A tryptophan flanked by lysines marks this site on the target, a HEPN domain-containing protein. Beside it lie a hydrophobic patch and a loop rich in aromatic side chains.

Target sequence: MNQDKIIKDLVCKWIKKAKNDLLSAERELSFEDPITDVVCFHCQQSAEKYLKAFLVHHQVYFPMTHRILELLELCATIDLSFREELEDADILTDYAVELRYPDIWLETGIEESKEALEIAKKVKEFVLKKLGVESDKNTKQNQT

Starting minibinder, 63 residues: MSEFEEFDVEEFLAENPGLSDRIKALAEYFAERLRSGDLTPDEIEDFQLQLEFNLVKYRRERQ

Co-folded model of the target and the binder:
């Protein structure tokens, strides 16, 4: 079995899922009355999956975690710029579902959800650049 | 309950003898989360992808 092809396919699956989470966040935020907790949740999910895609590409094991900083530290063992450029993305960790069930309804605000979306987009762009995908974004990609 | 839809850890381990303790622990954790019933379909797929990655990397290290 061609292991490099299998790893590439796994990376593509993680990226597709990460992209779909970001699209979900963007679509929800575009509604007249968006559910901002849902936006922030999908932002966290998108960032987590992009970072996992990077780790899969470099064949680095990672634990079952929603903590963005933990994934960033693993990525930094390969490329220190992850820590230098993305450490602020750990704010997304708080949007994992388990952390958002208090006894009292606490709504995220629209401005908080916009910030979360910008951070998730930054993670996406950074990871795709490191994987060599974003360098071709100016032209329509043809499959090889 | 026995509402596992996609993953049977005992069958997985039987089909993949000799796995490292890391991969066994991951599979057992996934099975426990499935039994609790708190995983979404997306989370189930994420676990499956992570298991597949671990298996591929494990086989590479043996070769």
């Amino acid at each position: 079995m061609n292991q490099d092809k299998i790893i590439k396919d796994l990376v593509c699956k993680w990226i597709k899922k990460a992209k779909n989470d970001l699209l979900s966040a963007e679509r929800e935020l575009s509604f007249e009355d968006p559910i901002t907790d849902v936006v922030c949740f999908h932002c966290q999910q998108s960032a987590e999956k992009y970072l996992k895609a990077f780790l899969v590409h470099h064949q680095v094991y990672f634990p079952m975690t929603h903590r963005i900083l933990e994934l960033l530290e693993l990525c930094a063992t390969i490329d220190l710029s992850f820590r230098e450029e993305l450490e602020d993305a750990d704010i997304l960790t708080d949007y994992a579902v388990e952390l958002r069930y208090p006894d009292i309804w606490l709504e995220t605000g629209i401005e908080e959800s916009k910030e979360a979306l910008e951070i998730a987009k930054k993670v996406k762009e950074f990871v795709l650049k490191k994987l060599g995908v974003e360098s071709d974004k100016n032209t329509k990609q043809n499959q090889t | 309950m026995s509402e596992f839809e996609e993953f049977d850890v005992e069958e997985f381990l039987a089909e993949n003898p000799g796995l490292s303790d890391r991969i066994k622990a991951l599979a057992e954790y996934f099975a426990e989360r499935l039994r609790s019933g708190d995983l979404t379909p997306d989370e189930i797929e994420d676990f499956q992808l992570q298991l597949e990655f671990n298996l591929v990397k494990y086989r590479r290290e043996r070769q």

Every structure and binding outcome here is computed, and none has been measured.

The binder's third helix runs along the site, with its second helix assisting at the target loop. Each variant is made from the current lead, initially the starting design, and compared with it.

The first variant carries F47D, L49S, E52R and Y58K. Binder Phe47 rests on target Met64, Leu49 on Lys13, Trp14 and Lys17, and Glu52 on Leu10, while Tyr58 grazes Tyr61. This variant is predicted to bind far worse, and no reliable placement emerges. Making two hydrophobic contact residues polar probably removes needed packing.

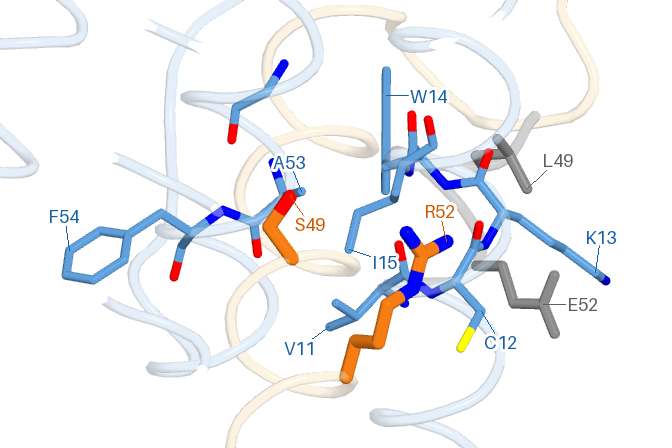
E52R and L49S, overlaid on the lead's pose near target Lys13 and Trp14, with old side chains gray, new ones orange and target residues blue. Throughout, dashed lines are the polar contacts of just the one model drawn; the description keeps to bonds found in a majority of the models.

Next come F47I, L49I, Q50M and E52K. Besides revisiting Phe47, Leu49 and Glu52, these replace binder Gln50, which hydrogen-bonds to the backbone of target Phe62. Modelled binding drops. Met50 trades that bond for packing on Trp14, and Ile47 scarcely reaches Met64, perhaps because a branched side chain covers it less well than a ring.

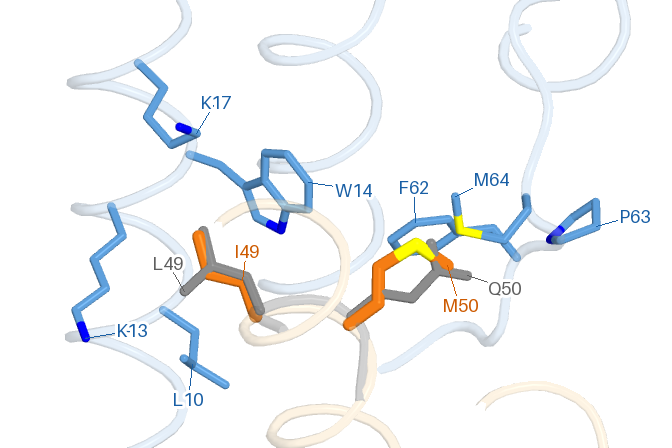
Q50M and L49I beside target Trp14, Phe62 and Met64.

R22Q, R33M, F47M and F53L include binder Phe53, which nestles among target Ile7, Val56 and residues Gln59 through Phe62. Binder Arg22 lies against Tyr61. The set is predicted to be highly detrimental, leaving the binding pose uncertain. Leucine may underfill the space the ring occupies.

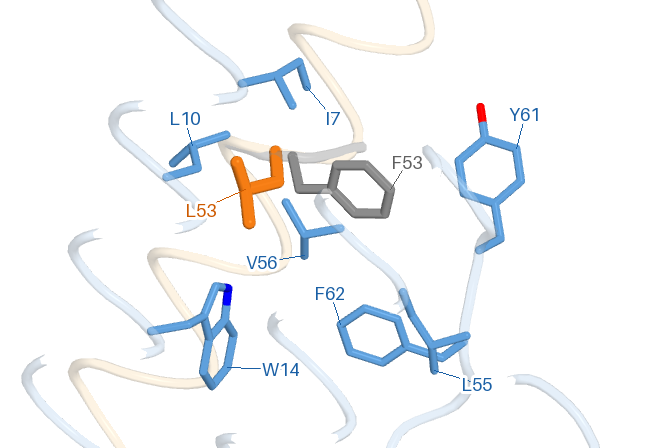
F53L, overlaid on the lead's pose near target Ile7, Val56 and Phe62.

F53L also appears with R22L, Y29E and F47V, replacing binder Arg22 at target Tyr61, and Tyr29 and Phe47 at Met64. The computed hold is much looser. No dependable pose shows why, though removing three aromatic rings plausibly costs buried surface.

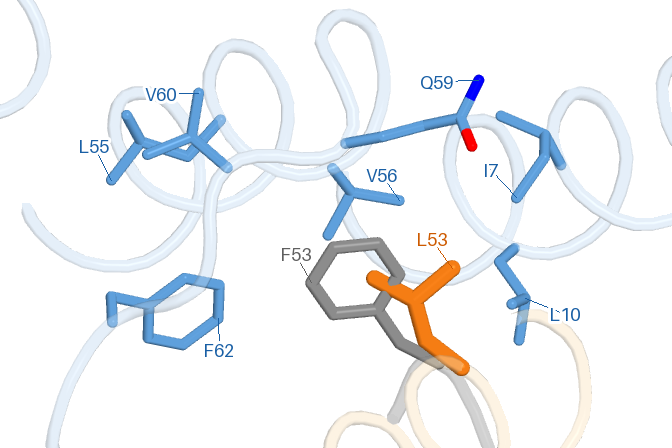
F53L among target Ile7, Leu10, Val56 and Phe62.

R22I, Q50W, F53L and K57M all face the target loop, where binder Lys57 hydrogen-bonds to the Gln59 backbone. Together they weaken predicted binding. Trp50 preserves the bond to Phe62, but Ile22 loses contact, Met57 cannot bond as lysine did, and Leu53 packs only against target Val56 and Phe62. Poorer filling again seems likely.

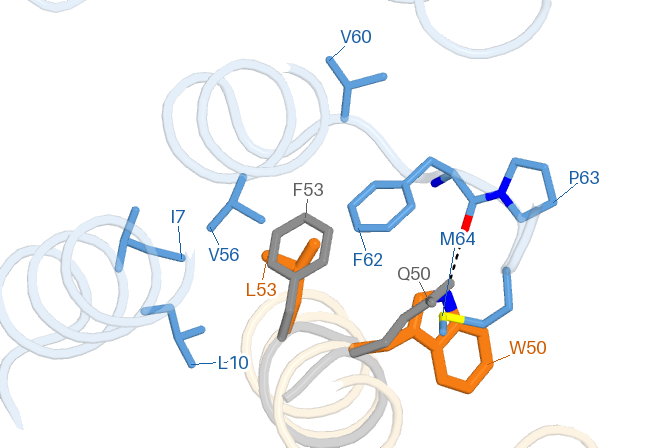
F53L and Q50W beside target Val56, Phe62 and Met64.

Consider D46Y, N54F, V56W and K57M. Binder Asp46 forms salt bridges with target Lys17 and Lys49, Asn54 touches Tyr61, and binder Val56 meets Ile6 and Ile7. Predicted engagement wanes. The new rings find additional contacts, including Tyr46 hydrogen bonds to Glu48 and Lys52, but these apparently fail to repay the lost salt bridges and bonds to the loop backbone.

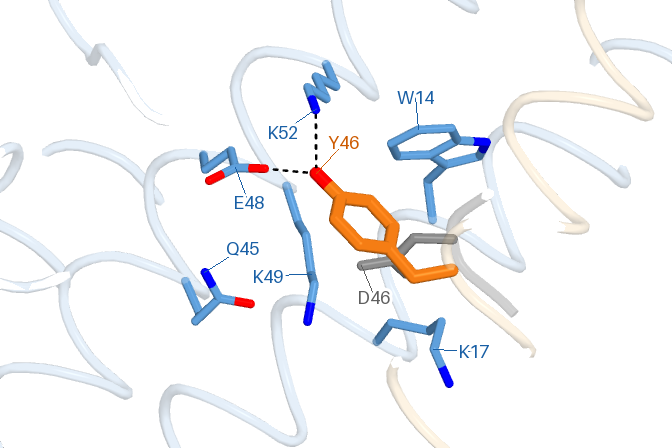
D46Y amid target Trp14, Glu48, Lys49 and Lys52.

E45D, D46Y, F53S and R60H alter binder Phe53 and the salt-bridging Glu45, Asp46 and Arg60, the last paired with target Asp4. This variant is expected to bind far worse. Asp45 still pairs with Lys17, but binder positions 42, 46 and 60 lose their bridges. Ser53 hydrogen-bonds to Trp14, probably a poor exchange for a buried ring.

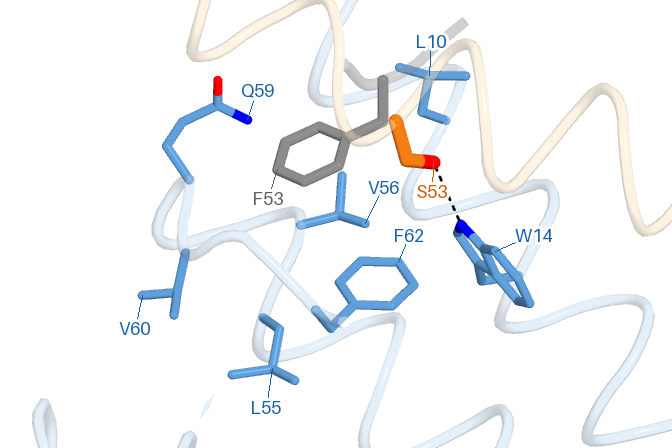
F53S near target Trp14, Val56 and Phe62.

Q50N, E52L, F53L and Y58F shorten binder Gln50 and Phe53, both on target Phe62, and alter the neighbours of target Leu10 and Tyr61. Modelled binding falls sharply, with no trustworthy pose. Shrinking two neighbours on one helix face may undermine the fit against the loop.

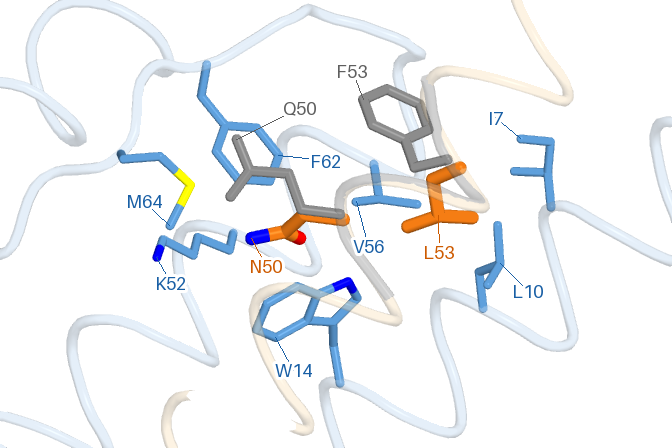
F53L and Q50N, overlaid on the lead's pose near target Trp14 and Phe62.

Y29F, F47H, K57R and R60Y change the binder rings on target Met64 and the basic residues on target Gln59. The combination is predicted to be very harmful. Most of the replacements keep their partners, but Tyr60 retains only Gln3, and binder Leu26 leaves Met64. Losing arginine's bonds to target Asp4 and Gln59 may contribute.

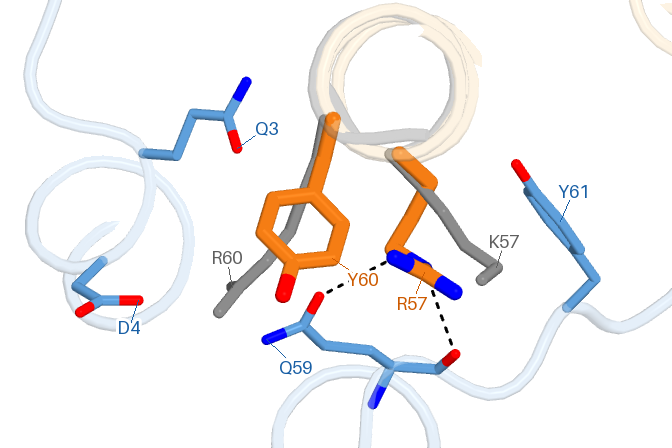
K57R and R60Y beside target Gln3, Asp4 and Gln59.

With D42E, L49F, F53Y and Y58R, the affected contacts include binder Asp42 with target Lys17 and Lys49, Leu49 with Trp14, and Phe53 with its pocket. The predicted grip is far looser, and the binder finds no settled position. Crowding by the larger side chains at 49 and 53 is one possibility.

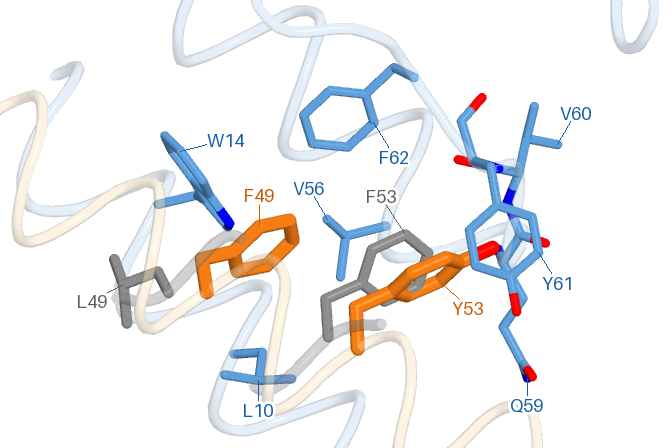
F53Y and L49F, overlaid on the lead's pose near target Trp14 and Phe62.

L26E, N54R, R60Q and E61H replace binder Leu26 at target Met64, Arg60 at Asp4, and Asn54 and Glu61 at Tyr61. They greatly weaken computed binding. Arg54 bonds to the Phe62 backbone and Gln60 to Gln3, but the Asp4 salt bridge and Tyr61 hydrogen bond vanish. The helix end may thus lose its anchorage.

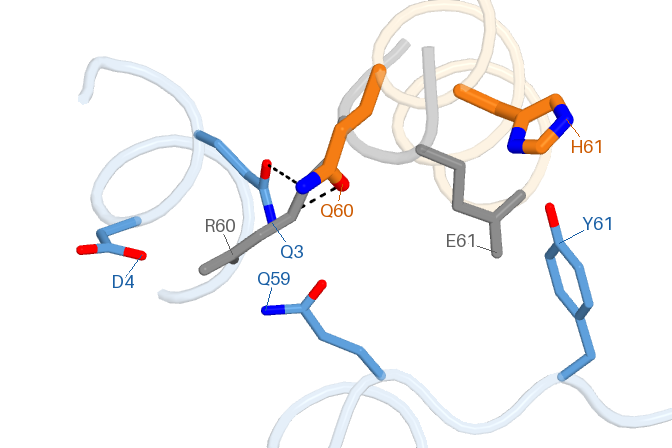
R60Q and E61H near target Gln3, Asp4 and Tyr61.

L26H, D46N, F47W and K57Q involve binder Leu26 and Phe47 on target Met64, Asp46 between the lysines, and Lys57 on the loop. Modelled engagement declines. His26 and Trp47 still meet Met64, while Gln57 only packs against Gln59. Asn46 offers Lys17 a neutral hydrogen bond, likely a weaker link than aspartate's salt bridges.

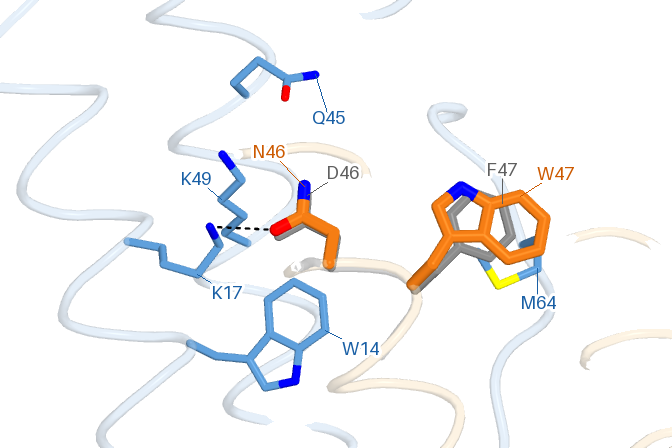
D46N and F47W with target Lys17, Lys49 and Met64.

Y29E, Q50A, N54D and K57M replace binder Tyr29 on target Met64, Asn54 on Tyr61, and the backbone-bonding Gln50 and Lys57. This variant is predicted to bind better and becomes the current lead. Glu29 makes no lasting contact, Ala50 touches Met64, and Asp54 and Met57 lie against Tyr61. Binder Arg22 now supplies the bond to the Phe62 backbone. Asp54 might help position that arginine, but no substitution can be credited alone.

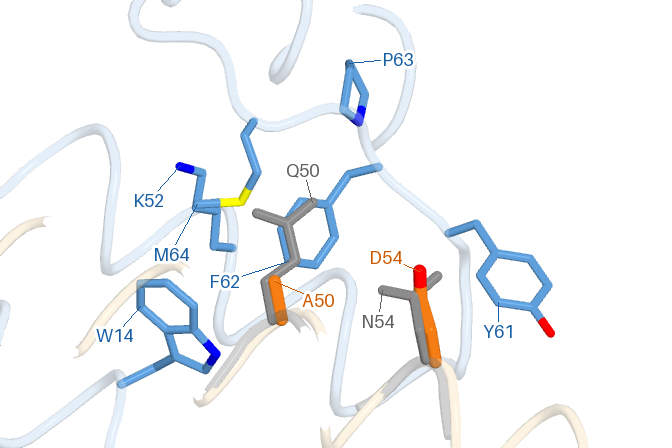
Q50A and N54D beside target Tyr61, Phe62 and Met64.

On this background come E28L, F47Y, V56A and Y58W. Binder Glu28 has no stable target partner, Phe47 meets Met64, Tyr58 grazes Tyr61, and binder Val56 touches Gln3, Ile6 and Ile7. Modelled binding rises, and all four are carried forward. Tyr47 and Trp58 keep their predecessors' contacts, while Ala56 nearly withdraws. The contacts do not explain the gain.

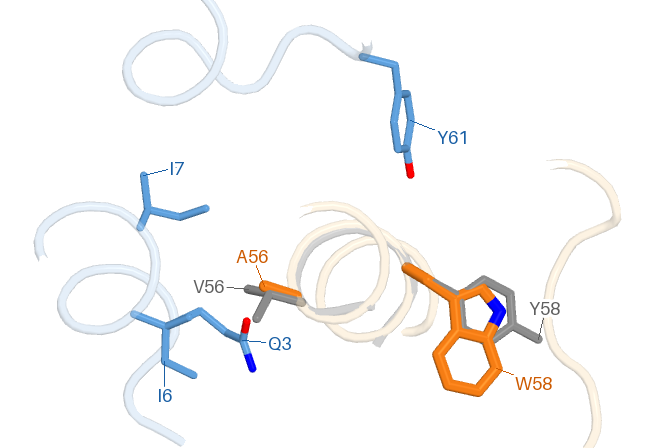
V56A and Y58W near target Ile6, Ile7 and Tyr61.

R22Q, R33F, D38A and E52T replace binder Arg22 at the target loop, Arg33 and Asp38 near target Arg100, and Glu52 on Leu10. The predicted effect is roughly neutral, so the lead stands. Gln22 loses the backbone bond, while Thr52 keeps Leu10. Relief of repulsion between Arg33 and target Arg100 may offset the loss.

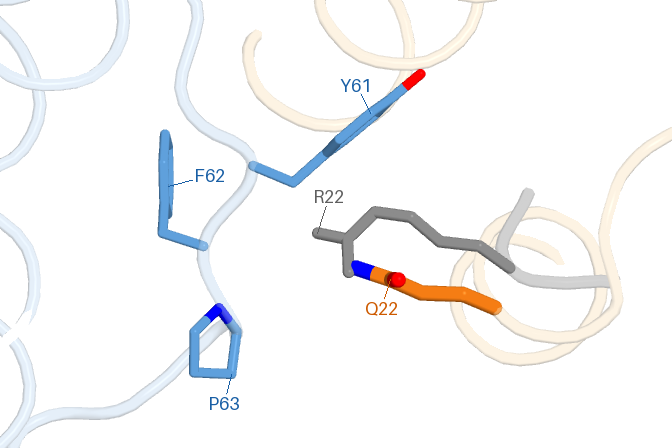
R22Q beside target Tyr61, Phe62 and Pro63.

R22H, E43D, E45D and F53E alter binder Arg22, the acids paired with target Arg100 and Lys17, and the pocket-filling Phe53. The computed hold loosens greatly, and no convincing pose remains. Placing a carboxylate in a hydrophobic pocket is the likeliest cost.

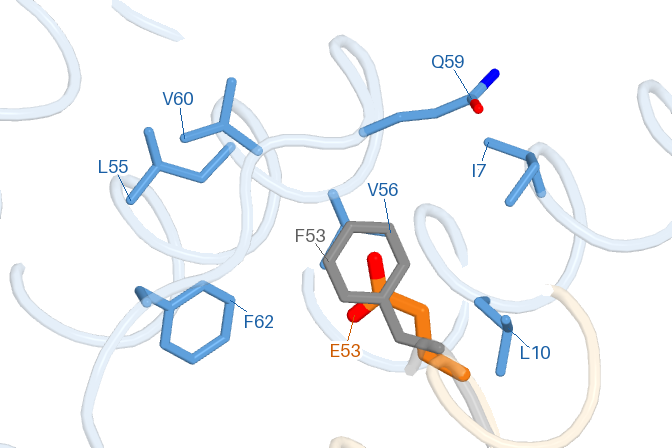
F53E among target Ile7, Leu10, Val56 and Phe62.

Y47F, A50Q, A56V and M57K restore starting residues where binder Tyr47 and Ala50 meet target Met64, Ala56 skims Ile6 and Ile7, and Met57 touches Gln59 and Tyr61. They leave predicted binding about unchanged and are not adopted. Gln50 and Lys57 regain their backbone bonds. The lead's advantage therefore seems to rest somewhere among the retained E28L, Y29E, N54D and Y58W.

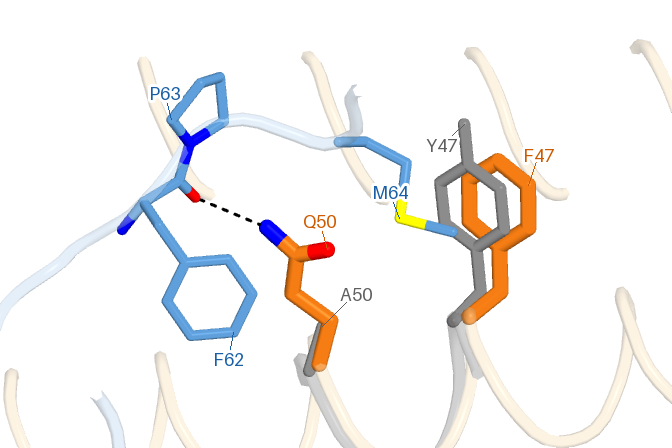
A50Q and Y47F beside target Phe62 and Met64.

R33D, D54Y, W58F and R59S change binder Arg33 near target Arg100, Asp54 and Trp58 by Tyr61, and Arg59, which brushes Gln3. Predicted engagement weakens. Tyr54 bonds to the Phe62 backbone, and binder Arg22 no longer does. The ring may displace a more favorable arrangement of aspartate and arginine.

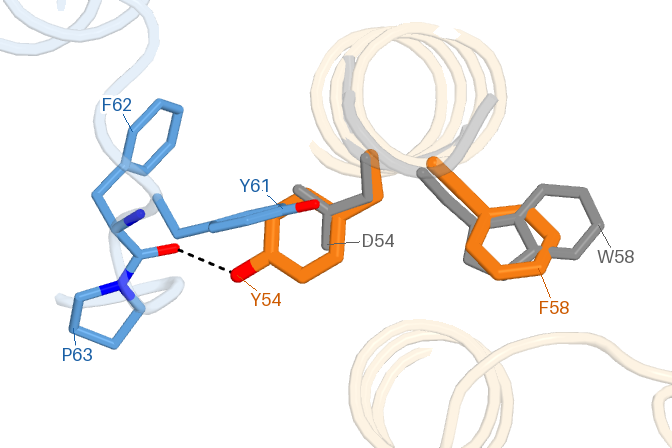
D54Y and W58F beside target Tyr61 and Phe62.

R33W, E45Y, D46W and A50M replace binder Arg33 near target Arg100, Glu45 and Asp46 on Lys17, and Ala50 on Met64. This variant is expected to bind far worse and cannot be placed reliably. Lost charge pairing and added bulk are both plausible causes.

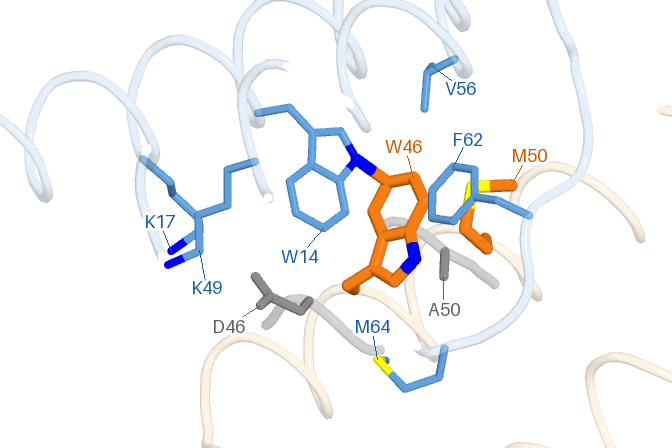
D46W and A50M near target Trp14, Lys17 and Met64.

The best design overall carries E28L, Y29E, F47Y, Q50A, N54D, V56A, K57M and Y58W. It is predicted to bind far better than the start, with a confidently modelled interface.

Final sequence: MSEFEEFDVEEFLAENPGLSDRIKALALEFAERLRSGDLTPDEIEDYQLALEFDLAMWRRERQ

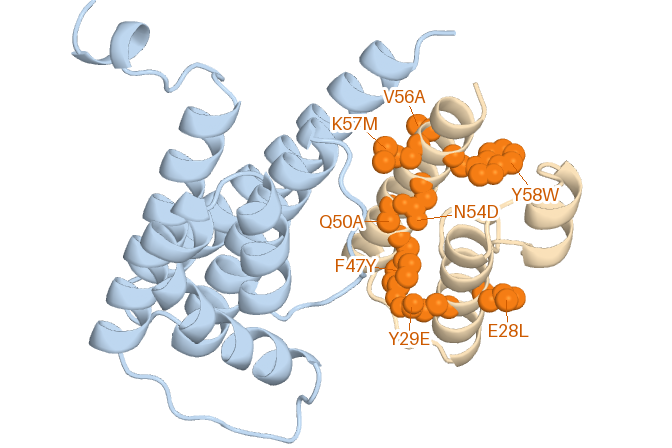
The final complex, with the target pale blue, the binder pale orange and side chains that differ from the start as orange spheres.

Because substitutions come in groups, preferences at single positions remain inferences. The predictions most consistently favor binder Phe53 in the pocket formed by target Ile7, Leu10, Val56 and the loop. Every variant with leucine, serine, tyrosine or glutamate there fares worse. They also favor binder Leu49 against target Trp14, acids at 42, 45 and 46 facing the target lysines, and phenylalanine or tyrosine at 47 over Met64. At the helix end, binder Arg60 and Glu61 supply hydrogen bonds to target Gln59 and Tyr61.

Binder Leu28, Glu29, Asp54 and Trp58 are favored as a group, although only Asp54 lies firmly against the target, and positions 50, 56 and 57 allow some latitude. The predictions argue against resizing or charging residue 53, neutralizing Asp46, and trading salt bridges for bulky rings.